# Reading a minibinder's interface with a LytTR family regulator

The target was a two-component transcriptional regulator of the LytTR family from Bacteroidota, possibly just one domain of it, with this sequence: MKNILIVEDDFLNRRLIKKVLQEENYKVLEAMSADEALKVLKYEKVDLAILDIHLGKTDGISLGHLIKSQFAIPFLYLTAFETQDIVRKAIATTPMGYLTKPFKSVDLINTVELALRNSESGPSPFLIVKDEDLNVRVPLSRISFLESDGNYLLVHCEHEVYRYRSTIKQAMDTLPSIQFIQTHRAFLVNKEKISHFNSKQLIVDGKSVPVSKNFLAHVQEALN

The starting design was an 82-residue minibinder: SSFFEEIRNLFEKFGFSEEQIESILKFLERILEEDDLEKWLELFLEIVIEYYEKQGNSKESVRQFRKEFKKVLEKFLREQNQ

Predicted structure:
């Protein structure tokens, strides 16, 4: 079941959107302000946010910037007749789409469905490892960590190690940053597989991986 | 027209302010753009009743408002089937 946050200060419009989406078997969370929305995002799982551009004291575009930078979830804007300047600002936050008021229920449903579908079709769920003439598809969920070895990366899984020509920097450009964190100039770790950590090392699928001094603050911030 | 006037008269009777009435009538205009009129008017009824409840009105007043509001909507629906 997908969780949708509606951020709209008008009671009638918010309830209408809620009832339409609940009929489509979504879990709906409500917020009447940007502050309330941020509180919900902090404590609840949200798969998509729907933001009214006009939220009383704070515009919804400012909230869109915060969601993009702090929560990395997809969002839509509810918009009316906006100036070209407002439209340009909204586009800069890279929303999954817009819904122009007034809207029919079918348009709301379709826009939400497309936004959720497109967010699920984001970065590939596997890493392509080229070994001579073969391309091996390694699911990201199987990767414990990557280790630099000269011009090669070693892809450590629980029972296998793959090897391909690449760098940590190139792997970071390909792999999702919410799932993989650099702990050392030579190590990139799957956060989901960390079982124990301290200031000097991580235990990842039962293996020790170093944390260097230069990366310690970054690692502590990402794991808290 | 006569439907919007009946809604306005109902809301005045139950103590809605002019600003509230104009907001609800604008909301009704959006509801009437939907294809399944009976379904969407039932949803309109539910939402406006909830709004009235949240204004702090008594359970008895809410029950009476629902009864009269439903009558106005049912009358309109019958007229649409002619």

Let's begin with the site. A helical stretch of the target presented the hydrophobic F11, L12, L16 and V20 among the polar or charged N13, R15, K19 and E23. Beside it, the target's P102, F103 and K104 formed a loop leading to S105. The binder faced this surface with its second and third helices and the loop between them.

Every structure and binding outcome here came from prediction, and none from measurement. Each variant was made from the best design so far, which we'll call the baseline, and was compared with it.

## The binder's third helix

We start with L43E, which gave a looser predicted binder than the baseline. The binder's L43 had rested against target L16 and K19. Glutamate formed a salt bridge with that lysine, but it gave up L16 and brought a negative charge close to target E23. Elsewhere, binder I24 picked up target L12. The lost packing and the repulsion probably outweighed what was gained, and leucine stayed.

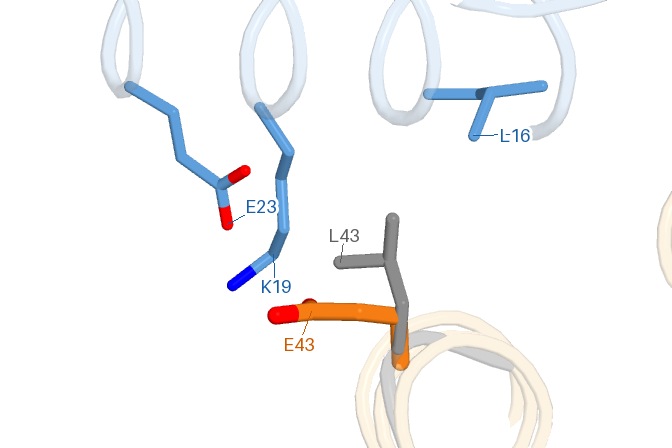
L43E beside target L16, K19 and E23, with the old side chain in gray, the new one in orange and target residues in blue. Only one of the repeated predictions is pictured each time, with dashes for its possible hydrogen bonds; the description keeps to bonds found in a majority of the models.

Basically, W40L pushed predicted binding downward. The binder's tryptophan had spanned target L16, V20 and S105, whereas leucine only grazed S105. Farther along the helix, binder Y51 lost its contact with target L12. Leucine seemed a poor fit in this setting, although one comparison could not say whether size, shape or a shift of the helix was responsible. The substitution was dropped.

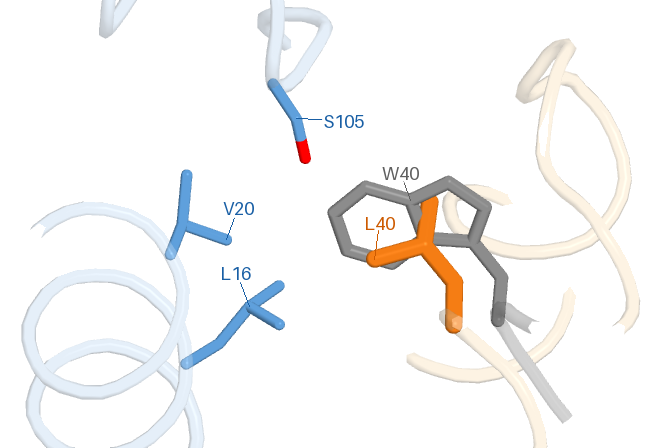
W40L with target L16, V20 and S105.

Following K39R+E50L, modelled binding was reduced. Arginine at binder position 39 kept the salt bridge that lysine had made with target E23. Leucine at position 50 still lay against target F11 and R15, but could not reproduce glutamate's salt bridge with R15. Binder L43 also lost target L16, and binder I47 lost target K19, while binder K54 no longer sat near the like charge of R15. The missing salt bridge was a plausible cause, though the two substitutions were not separated. Neither was kept.

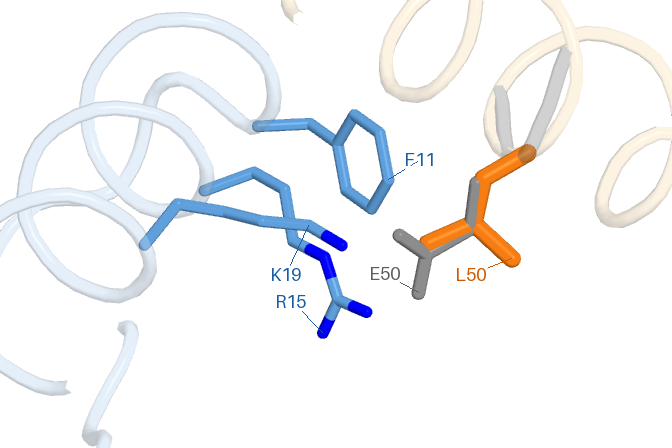
E50L with target F11, R15 and K19.

## Around the target's loop

The binder was next changed by R30L+L43W, and what followed for predicted binding was severe impairment. In the baseline, R30 on the binder's second helix had hydrogen-bonded to target N13 and touched P102, while binder L43 had met target L16 and K19. The variant could not be placed on the target with confidence, so there were no new contacts to interpret and no way to assign blame. The starting design remained the baseline.

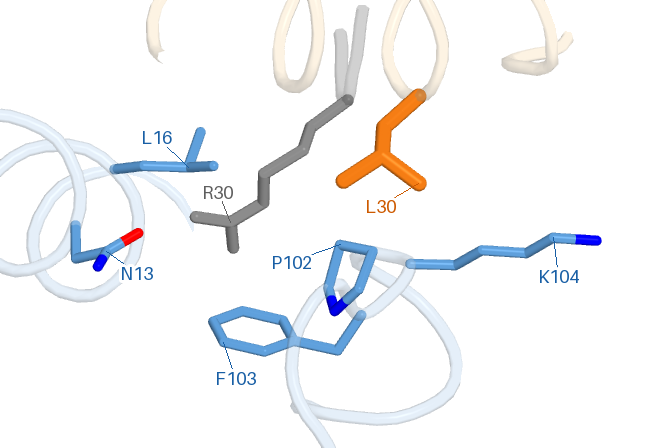
R30L with target N13, L16, P102, F103 and K104.

Then came E33M. The computed verdict was a gain. Glutamate, near the end of the binder's second helix, had only brushed target K104, whereas methionine settled against target P102. Binder R30 gave up its own contact with that proline, while binder I24 and I31 gained contacts with target L12 and L16, respectively. A flexible, nonpolar side chain probably suited the proline ring and may have helped the whole helix sit better. E33M was carried forward.

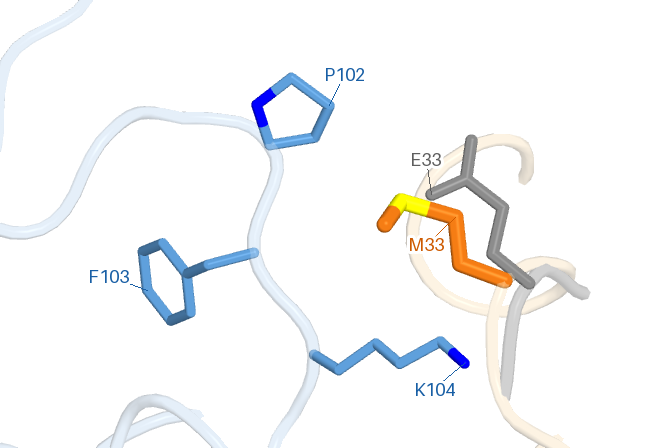
E33M with target P102, F103 and K104.

With R30M under evaluation, the result was a tighter predicted binder than the new baseline. In that baseline, binder R30 lay against target L16 and F103. Methionine instead met target P102 and F103, and the neighboring binder M33 added a contact with target K104. Notice that arginine had been working against nonpolar partners. Methionine could presumably do similar work without bringing a charge along. R30M joined the baseline.

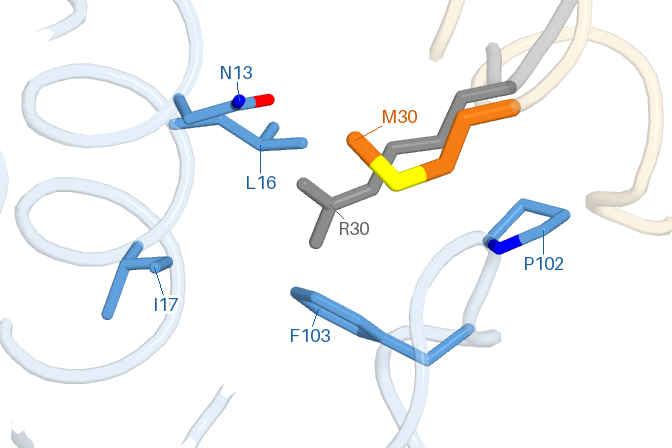
R30M with target N13, L16, I17, P102 and F103.

Put simply, I7M+W40F moved predicted binding upward. Position 7, on the binder's first helix, had no consistent target contact as either isoleucine or methionine. At position 40, phenylalanine kept tryptophan's contacts with target L16 and S105 but let go of V20. Binder D35 gained a salt bridge with target K104, and binder L43 lost target L16. The smaller ring may have allowed the nearby binder loop to settle, but an indirect effect of M7 was also possible, so neither substitution earned the credit alone. Both were carried forward.

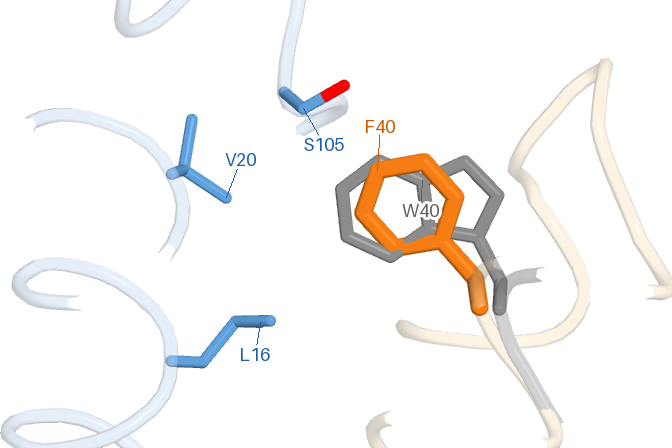
W40F with target L16, V20 and S105.

## The patch around target L12 and R15

The binder was then altered by I47T, and the expected consequence was a large loss of binding. Isoleucine, on the third helix, had reached target L12, R15, L16 and K19. Threonine kept L12 and R15 and made a hydrogen bond to K19, but it no longer met L16. The likely lesson was that this spot, lined by leucines and the carbon stems of basic residues, called for nonpolar bulk that a hydrogen bond could not replace. I47 stayed.

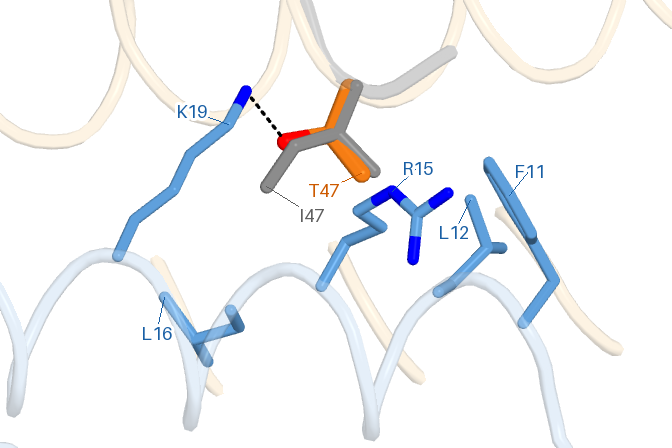
I47T with target F11, L12, R15, L16 and K19.

Next was I24W+E50D. The predicted verdict was a heavy loss. Tryptophan at binder position 24 touched target L12, as isoleucine had. Aspartate at position 50 preserved the salt bridge with target R15 but lost glutamate's packing against F11 and R15. The changes spread, with binder I47 and Y51 both losing target L12, and binder K54 losing target F11. Either the bulky ring or the shortened acid could have disturbed this patch, and keeping the charge pair was not enough to rescue it. The pair was discarded.

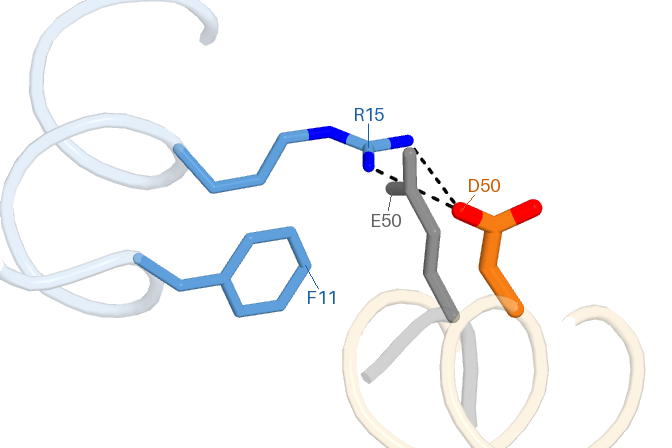
E50D with target F11 and R15.

When S23P was evaluated, the design was predicted to bind about as tightly as the baseline. Serine, on the binder's second helix, had made only glancing contact with target D10 and L12, and proline just skimmed L12. Proline often disrupts a helix, but it appeared to be tolerated here, at a position with little interface to lose. The baseline kept its serine.

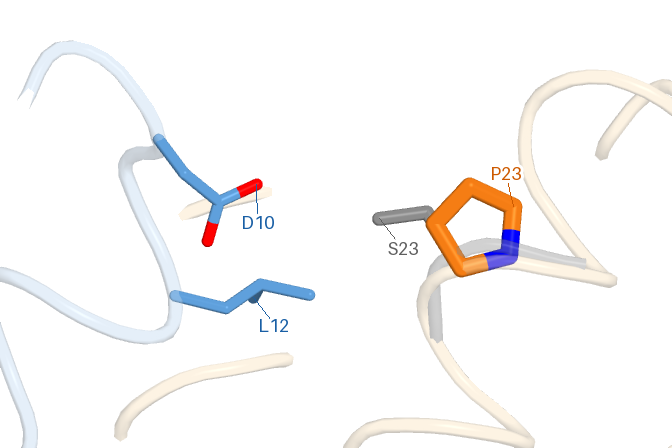
S23P with target D10 and L12.

In short, F27H drove modelled binding down. This phenylalanine on the binder's second helix had covered target L12 and L16. Histidine kept L12 but traded L16 for N13, and binder M33 lost a contact with target F103. Both side chains are aromatic, but histidine is smaller and much more polar, which probably made it a poorer partner for a pair of leucines. F27 was retained.

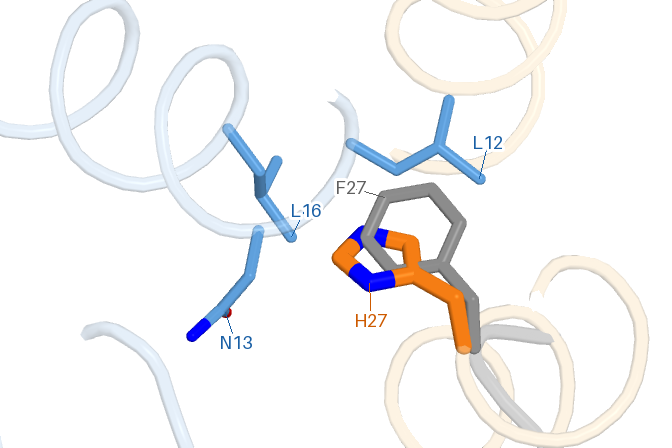
F27H with target L12, N13 and L16.

## The polar flanks

After E34D+E50S, predicted binding was weaker. E34, in the binder's loop, had lain against target K104 and S105 and hydrogen-bonded to both the backbone and the side chain of S105. Aspartate kept those bonds but lost the packing. At binder position 50, serine offered a hydrogen bond to target R15 in place of the salt bridge and the packing against F11 and R15. Binder F40 gained target V20, and binder K54 was no longer close to target R15. Both shorter side chains held on to a polar partner while giving up surface contact, which suggested that reach mattered at one position or both. Neither was adopted.

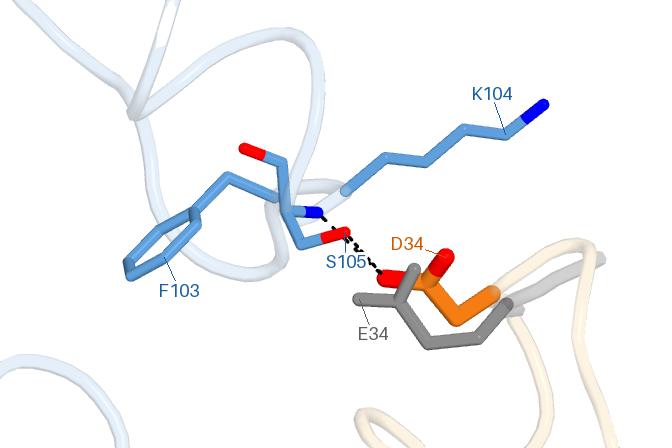
E34D with target F103, K104 and S105.

The binder was changed by Q55L, and what followed in the prediction was essentially no net effect. Neither glutamine nor leucine at this third-helix position made a lasting contact with the target. The added hydrophobic surface apparently had nothing there to engage, and the baseline was unchanged.

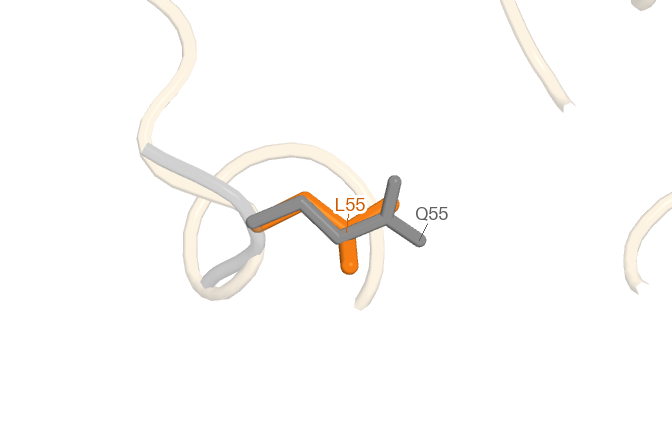
Q55L, with no target residue near enough to be drawn.

## Along the binder's loop and adjoining helices

Now consider F40Q. The computed verdict was a large loss. The binder's phenylalanine had sat against target L16 and S105, and glutamine scarcely reached either. One reading was that a polar amide was costly beside the target's hydrophobic surface, where it made no hydrogen bond to the target in return. Phenylalanine stayed.

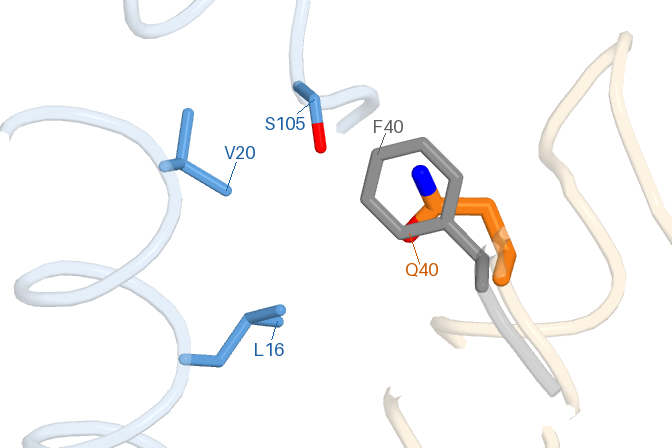
F40Q with target L16, V20 and S105.

The variant D35N+E50P came out as a far looser predicted binder than the baseline. In the binder's loop, asparagine made only slight contact with target K104, where aspartate had formed a salt bridge. Proline at position 50 lost all of glutamate's steady contacts with target F11 and R15. Lacking a backbone amide hydrogen, it may also have distorted the third helix. Salt bridges disappeared on both flanks at once, so the cost could not be divided between the substitutions. Both were dropped.

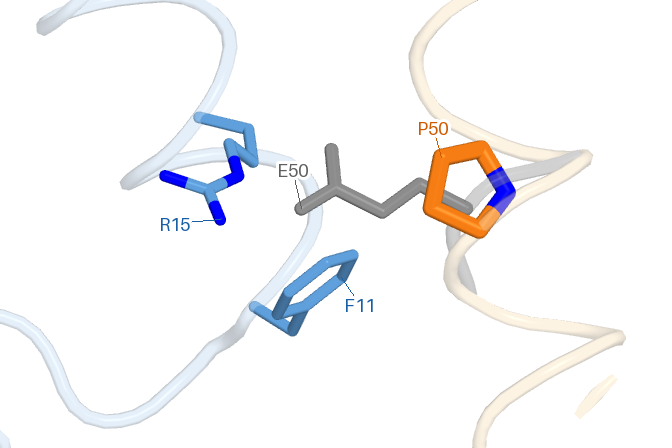
E50P with target F11 and R15.

Basically, F40A left predicted binding about where it was. Alanine made no consistent target contact, so the packing of binder F40 against target L16 and S105 proved dispensable. Recall that glutamine had been very costly here, and that leucine had fallen short of tryptophan in an earlier baseline. Lost contacts alone did not explain that pattern. Perhaps an ill-suited side chain cost more than an almost absent one. With no clear gain, F40 remained.

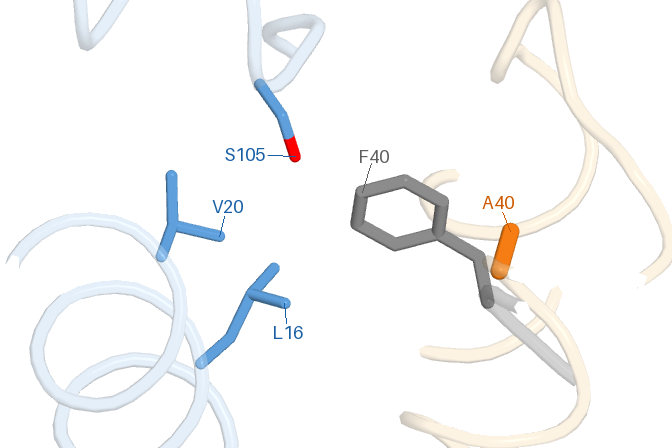
F40A with target L16, V20 and S105.

Following I24V+L43W, expected binding was much the same. Valine at binder position 24 preserved the contact with target L12. At position 43, where leucine now touched only target K19, tryptophan reached K19, V20 and E23, and binder F40 also gained target V20. The broader contact brought no evident benefit, though opposing effects could have cancelled. This variant also showed that L43W could be tolerated, so it need not have caused the earlier loss alongside R30L. Neither substitution was kept.

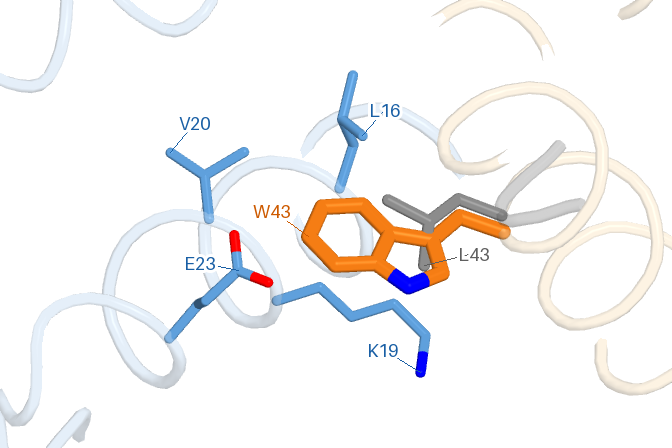
L43W with target L16, K19, V20 and E23.

The binder was modified by I24L, with no appreciable effect on modelled binding. Leucine met target L12 just as isoleucine had, suggesting that this second-helix contact was not sensitive to how the side chain branched. The baseline kept I24.

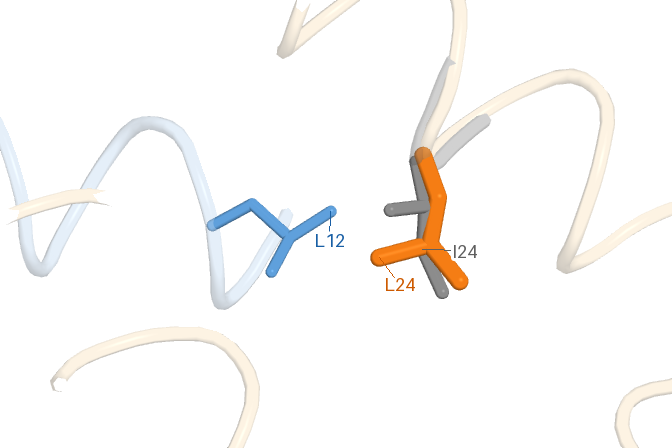
I24L with target L12.

## The interface as a whole

The best design carried I7M+R30M+E33M+W40F. It had a confidently modelled interface and was predicted to bind far better than the start. Its sequence was: SSFFEEMRNLFEKFGFSEEQIESILKFLEMILMEDDLEKFLELFLEIVIEYYEKQGNSKESVRQFRKEFKKVLEKFLREQNQ

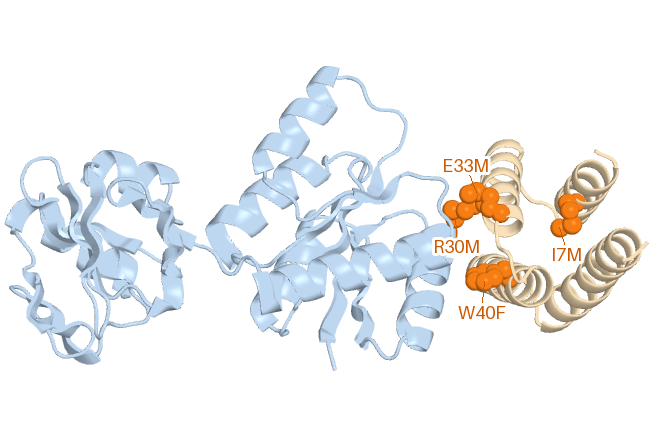
The whole final complex, with the target in pale blue, the binder in pale orange and the side chains that differ from the start as orange spheres.

So what did this target want from a binder? Over target L12 and L16, the predictions favored hydrophobic side chains, especially binder F27 and I47, with I31 and Y51 alongside and a modest aliphatic residue at position 24. Against the target's P102 to K104 loop, they favored methionine over the original charged residues at binder positions 30 and 33, and each of those gains was seen as a single substitution.

Around that center, the favored design paired binder E34 with target S105, binder D35 with target K104, binder K39 with target E23, and binder E50 with target F11 and R15. Every variant that replaced E50 fared worse, although each carried a second substitution. Binder position 40 accepted phenylalanine or alanine, and position 43 accepted leucine or, together with I24V, tryptophan.

The predictions argued against the polar replacements tried at binder positions 27, 40 and 47, against leucine at 40, and against an acid at 43 beside target E23. At positions 43 and 47, a new salt bridge or hydrogen bond did not make up for giving up a well-placed nonpolar side chain.